# Nanobody variants against a HicA family toxin

The target is a bacterial type II toxin-antitoxin system HicA family toxin.

Target sequence: MMRSKHPNKELEAAIRYAELHGWTVHMRPRGKTWGILVCPIKEHGNHLKSIHATPGRPENRAREIRRLVDRCKTETP

Starting nanobody, numbered sequentially: QVQLVESGGGLVQAGGSLRLSCAASGRSFSLYNIGWFRQAPGKERDIVAAIVFDDDDLYYADSVKGRFTISRDNAKNTVYLQMNSLKPEDTAVYYCNARDFSIKTPPEGTSWGQGTQVTVSS

The predicted pose of the binder on its target:
């Protein structure tokens, strides 16, 4: 099922990058949290990241998501 | 780094309830997620519920939403999983897990408890 897009285009692109690498999005219906990214690698445990709907610095948040995903790519079992 | 001790598992009839506890101890950690995984025989370990450090956001797997509640007692450094309306499908070893995000390179910063058995009979 298709999820809603994030309202910020740079964050949406970073979220799509995460999905391309196996991360899933758990949508949140209210509050400042838009959704939670979930790591595909079970050995990483509670490797989850909250994504805010209206972050103060969306470019930094997007960069953080990409780095989070990239570190999992190099250590995939 | 963090040491995790689970308790509260046992045998319960379908429809019953159990409360799991996870006591955390060890060195100070500033950025971590904490929660529960479970593993049924012959299956992969899967996430059940977690508290995300960022905003104390709660995550629940779809299969447990509305039946399980995760909570935390910061004074006791303990995380709980209240499991209601238990089903035979919930039978598994339940593991507490903490992920310290101050350590950027997984699997470093990831700690597992030894597990507590939950068995739900028909």
């Amino acid at each position: 099922m298709m999820r809603s897009k994030h309202p910020n285009k740079e964050l949406e692109a970073a979220i799509r990058y995460a999905e391309l690498h196996g991360w899933t999005v758990h949508m949140r219906p209210r509050g400042k949290t838009w959704g939670i990214l979930v790591c595909p690698i079970k050995e990483h445990g509670n490797h989850l990241k909250s994504i805010h709907a209206t972050p103060g610095r969306p470019e930094n948040r997007a960069r953080e998501i990409r780095r989070l995903v990239d570190r999992c790519k190099t250590e995939t079992p | 780094q963090v040491q995790l001790v689970e308790s509260g598992g046992g045998l319960v009839q379908a429809g019953g309830s159990l409360r799991l506890s996870c006591a955390a101890s060890g060195r100070s950690f500033s950025l971590y997620n904490i929660g529960w995984f479970r593993q049924a025989p012959g299956k992969e370990r899967d996430i059940v519920a977690a508290i995300v450090f960022d905003d104390d956001d709660l995550y629940y797997a779809d299969s447990v939403k509305g039946r399980f509640t995760i909570s935390r007692d910061n004074a006791k450094n303990t995380v709980y999983l209240q499991m209601n309306s238990l089903k035979p499908e919930d039978t598994a070893v339940y593991y507490c897990n903490a992920r310290d995000f101050s350590i950027k390179t997984p699997p470093e910063g990831t700690s597992w408890g030894q597990g507590t058995q939950v068995t739900v009979s028909s």

All structures and outcomes here come from computed predictions, not from measurements of binding.

## CDR2, CDR3 and the target's H44–H47 loop

Problem: How do V52M, D54E and N97Q fare together? Binder V52 grazes target I36, L48 and S50, D54 salt-bridges target K49, and N97 hydrogen-bonds to target N46.

Solution: The variant ranks far worse than the starting design, with no reliable pose. Longer side chains may overshoot their partners, though none can be blamed individually.

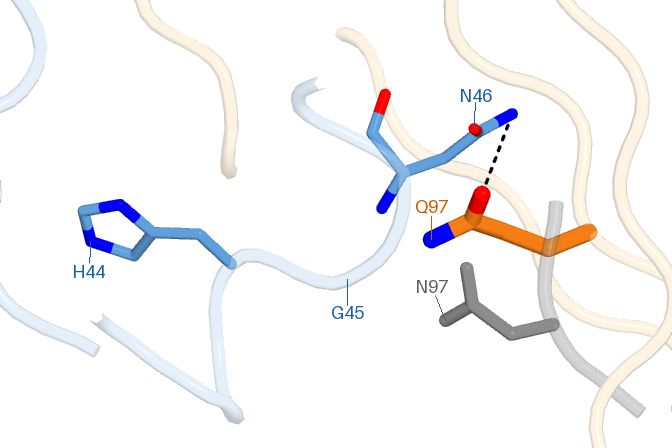
N97Q beside target H44, G45 and N46, with the old side chain gray, the new one orange and target residues blue. These views use one predicted model apiece and draw its polar contacts as dashes; the description keeps to bonds found in a majority of the models.

Problem: What follows from R99L? In CDR3, R99 rests against target N46 and H47.

Solution: Predicted affinity is far lower, and the binding geometry becomes uncertain. Leucine probably lacks the reach and polar tip this site favors.

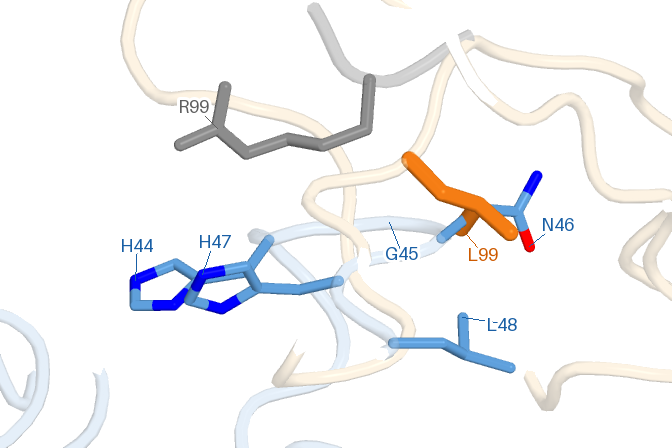
R99L overlaid on the earlier pose, with target H44 through L48.

Problem: What about D54S, Y59W and R99S? Binder D54 pairs with target K49, Y59 lies against target H26, I36 and L48, and R99 contacts target N46 and H47.

Solution: The modelled interaction gets much weaker, without a trustworthy pose. Shortening R99 could suffice, although the bulky tryptophan may contribute.

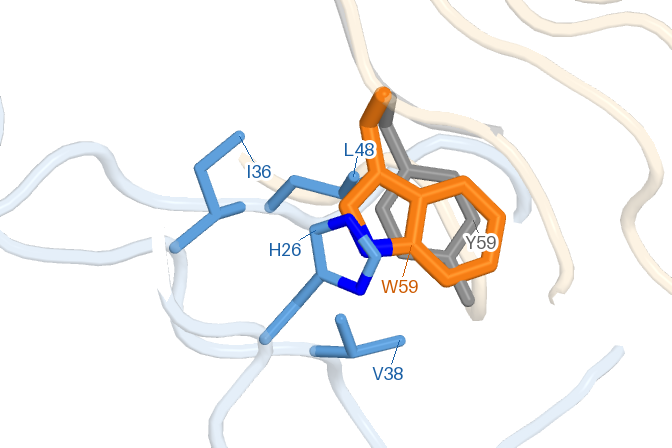
Y59W overlaid on the earlier pose, with target H26, I36, V38 and L48.

Problem: Can R99H stand in for the arginine against target N46 and H47?

Solution: This is expected to be a far weaker binder, and it finds no dependable placement. Histidine is shorter and mostly neutral, suggesting that polarity alone cannot replace arginine.

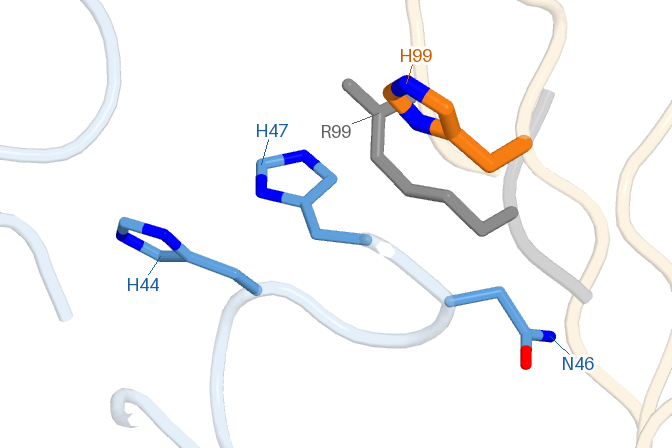
R99H near target H44, N46 and H47.

Problem: How do G35T, D55N and P106W compare? Binder G35 brushes target N46, D55 salt-bridges target K32 and hydrogen-bonds to target H52, and P106 packs against target H44 and H47.

Solution: They rank far worse, leaving the complex unresolved. Added bulk and lost charge are both plausible causes.

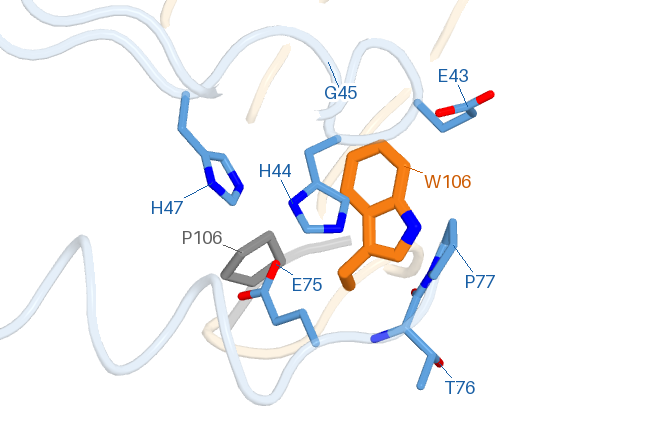
P106W near target H44, H47 and E75.

## CDR2 at the target's strands, and neighboring loops

Problem: What does D57G do? In CDR2, D57 hydrogen-bonds to target T33 and S50.

Solution: Predicted affinity is lower. Glycine only skims target S50, and although binder D55 picks up a hydrogen bond there, the missing side-chain bond to target T33 likely matters.

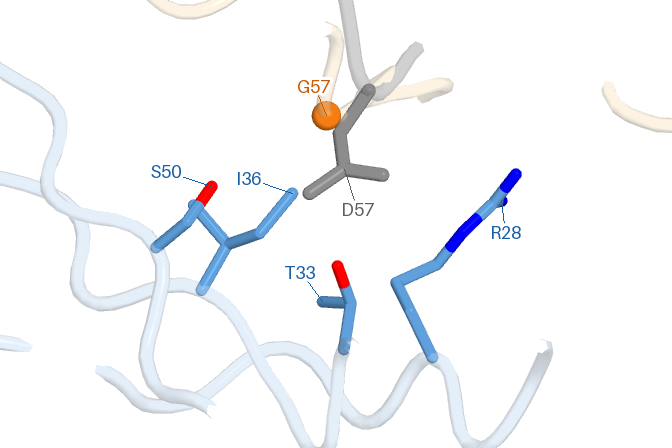
D57G with target R28, T33, I36 and S50.

Problem: What comes of L58Q, N97L and T105I? Binder L58 bonds through its backbone to target R28, N97 hydrogen-bonds to target N46, and T105 grazes target R71.

Solution: The modelled interaction gets far weaker, and no convincing pose emerges. Leucine cannot make N97's side-chain hydrogen bonds, a plausible but unisolated cause.

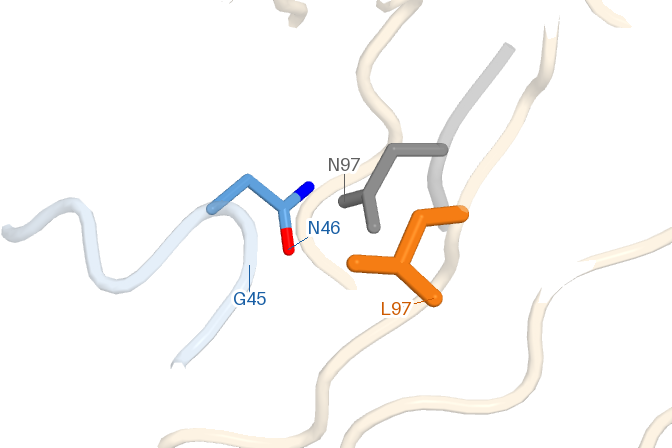
N97L beside target G45 and N46.

Problem: How do D54T, Y59H and T110N fare? Binder D54 pairs with target K49, Y59 covers target H26, I36 and L48, and T110 hydrogen-bonds to target H44's backbone.

Solution: The variant ranks better and becomes the current lead, carrying all three substitutions forward. Binder H59 keeps tyrosine's partners, T54 grazes target S50, and N110 bonds to target E43's backbone. Binder R99 gains a hydrogen bond to target H44's backbone and a salt bridge with target E75, while P106 leaves target H44 and H47. Firmer anchoring of the arginine may explain the gain, but no single substitution can be credited.

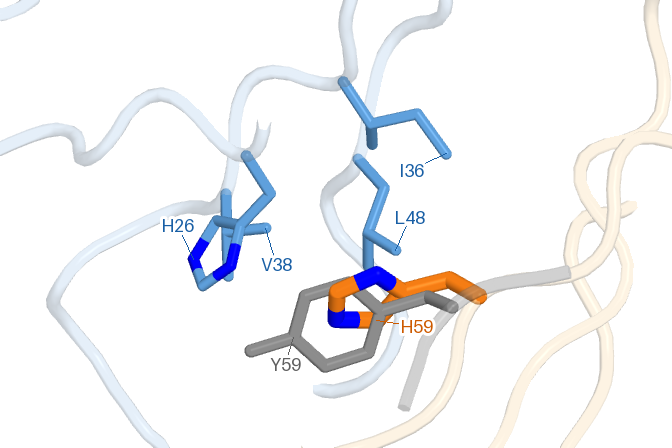
Y59H against target H26, I36, V38 and L48.

## CDR1, CDR2 and the surrounding contacts

Problem: What happens with G35Y, L58I and N110V? Binder G35 lightly touches target N46, L58 skims target R28 and I36, and N110 bonds to target E43's backbone.

Solution: Predicted affinity is far lower than the current lead's, with no credible pose. Tyrosine may crowd target N46, and valine has no polar group to offer.

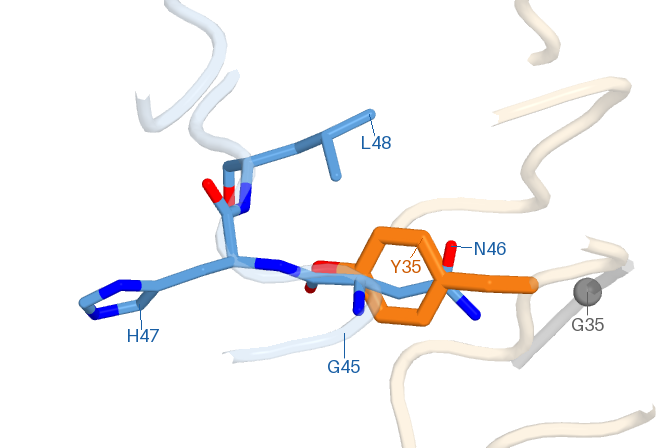
G35Y overlaid on the earlier pose, with target G45 through L48.

Problem: And I34Q, G35T and H59S? Binder I34 and G35 sit at the edge of target N46, while H59 rests on target H26, I36 and L48.

Solution: A much weaker binder is expected, its placement uncertain. Serine gives up the ring's packing surface, and the CDR1 substitutions may disturb the fit around target N46.

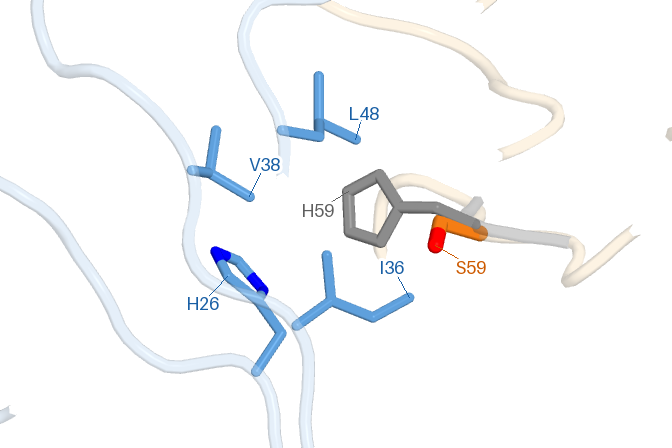
H59S overlaid on the earlier pose, with target H26, I36, V38 and L48.

Problem: What does D57S do to the aspartate's hydrogen bonds with target T33 and S50?

Solution: The modelled interaction gets stronger, making this the current lead. Serine keeps the bond to target T33. Binder T54 and D55 now bond to target S50, and D55 also reaches target T33 while losing its salt bridge with target K32. A small hydroxyl side chain apparently lets CDR2 resettle while holding a contact that glycine cannot.

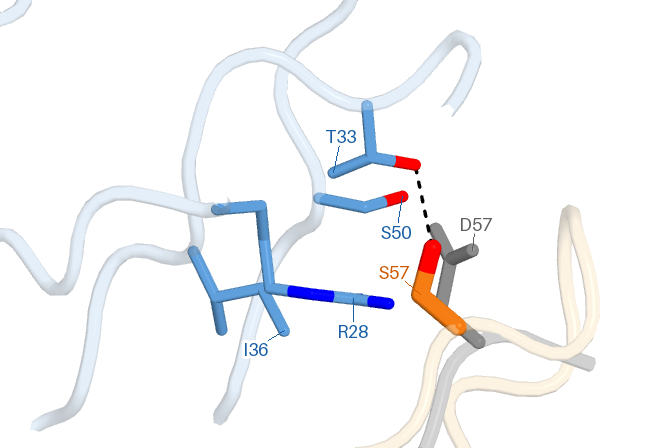
D57S with target R28, T33, I36 and S50.

Problem: How do L58S, K104E and P106D compare? Binder L58's backbone bonds to target R28, K104 has no stable partner, and P106 rests on target E75.

Solution: They rank worse. Binder S58 retains the backbone bond and E104 grazes target R71, but D106 lies near target E75, where like charges probably repel. Binder S57 also loses its bond to target T33.

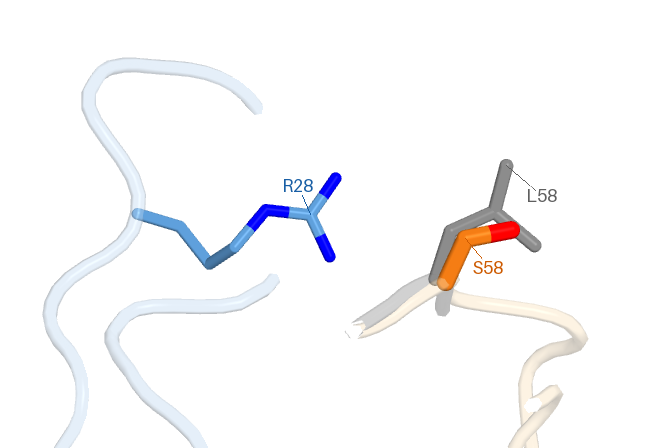
L58S beside target R28.

Problem: What results from N33Y, P107T and N110Q? Binder N33 hydrogen-bonds to the backbone of target N46 and L48, P107 makes no lasting contact, and N110 bonds to target E43's backbone.

Solution: Predicted affinity is far lower, and the pose is unreliable. Tyrosine is unlikely to reproduce N33's compact hydrogen bonding, though the other substitutions may share responsibility.

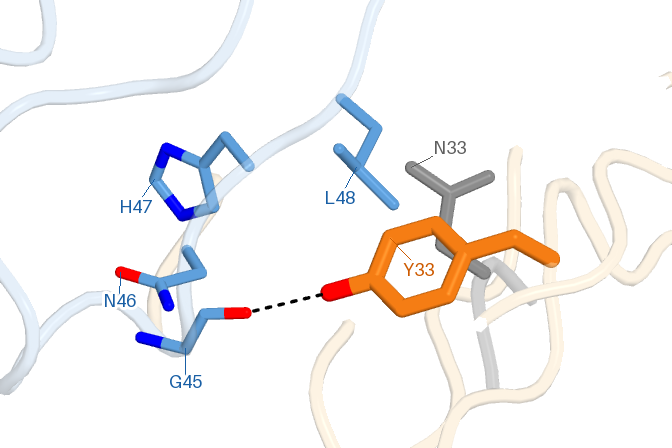
N33Y near target G45 through L48.

## CDR3 around target E43, H44 and E75

Problem: What is the effect of P106I, where the proline lies against target E75?

Solution: The variant ranks far worse. Isoleucine packs against target H44, H47 and E75, but binder R99 loses its contacts with those same residues. The new side chain seems to displace a more valuable neighbor.

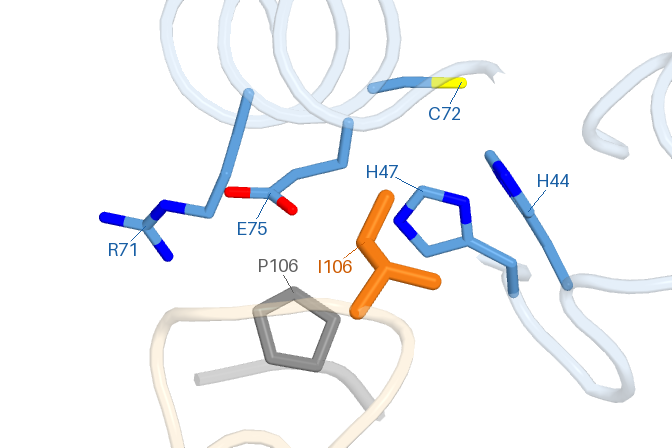
P106I among target H44, H47, R71 and E75.

Problem: What about R99Y? The arginine now bonds to target H44's backbone, lies against target N46 and H47, and salt-bridges target E75.

Solution: The modelled interaction gets much weaker, with no well-defined complex. Tyrosine is long, but presumably too rigid, and it lacks the positive charge.

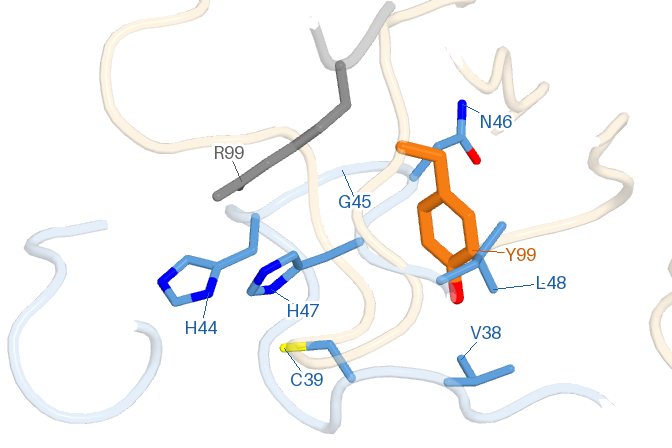
R99Y overlaid on the earlier pose, with target H44, N46 and H47.

Problem: How does N110Q fare alone, lengthening the residue that bonds to target E43's backbone?

Solution: It is expected to be a weaker binder. Glutamine keeps that bond and adds packing on target H44, but binder W112 loses contact with target E43. The extra length may shift the local fit.

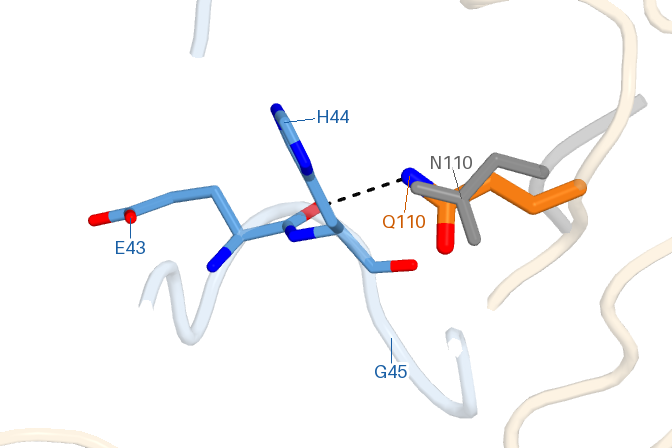
N110Q beside target E43, H44 and G45.

Problem: What do R99T, F101W and P106G produce? Binder R99 contacts target H44, N46, H47 and E75, F101 rests on target H47, and P106 on target E75.

Solution: Predicted affinity is far lower. Binder T99 bonds to target N46's backbone but makes no salt bridge, W101 merely brushes target L68, and G106 has no steady partner. Losing arginine's reach and charge would fit the other results at position 99, though it is not isolated here.

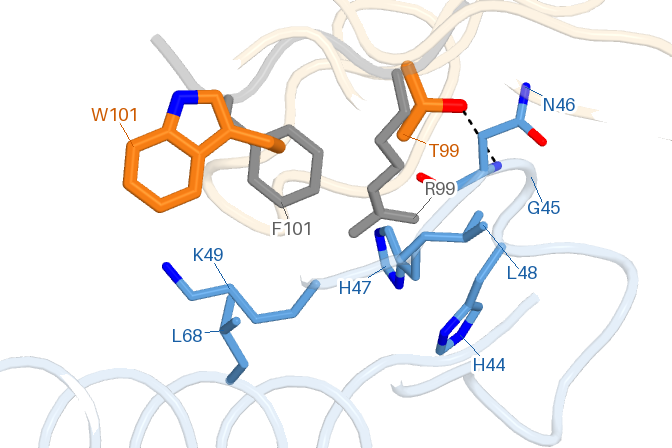
R99T and F101W near target H44 through K49 and L68.

## The whole interface

The best design carries D54T, D57S, Y59H and T110N. It ranks far better than the start, with a confidently predicted interface.

Final sequence: QVQLVESGGGLVQAGGSLRLSCAASGRSFSLYNIGWFRQAPGKERDIVAAIVFTDDSLHYADSVKGRFTISRDNAKNTVYLQMNSLKPEDTAVYYCNARDFSIKTPPEGNSWGQGTQVTVSS

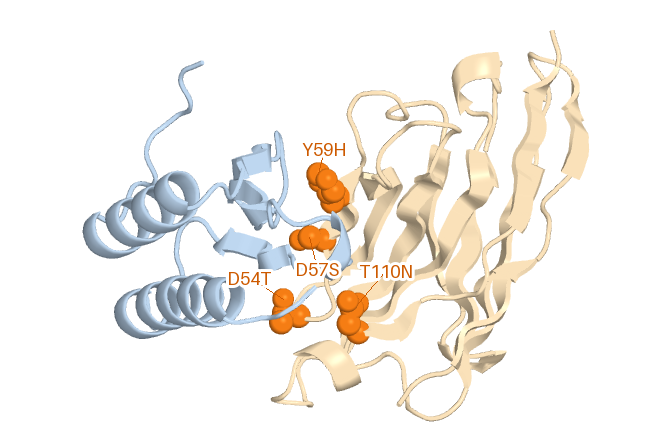
The final complex, with the target pale blue, the binder pale orange and substituted side chains as orange spheres.

The predictions favor compact amides at binder N33 and N97 to hydrogen-bond with target N46, and a long, positive R99 reaching target H44's backbone and E75. Binder F37, F101 and W112 supply aromatic packing along the same target loop, and framework D46 pairs with target K42. At binder position 110, asparagine is preferred to glutamine.

In CDR2, they favor short polar side chains at T54, D55 and S57, facing target T33, S50 and H52, and a modest ring at H59 against target H26, V38 and L48.

The predictions argue against replacing binder R99, crowding it from position 106, or stripping position 57 of its side chain. Enlarging binder N33 or G35, changing N97, and placing an acid beside target E75 also look unfavorable, although that evidence comes only from combined substitutions.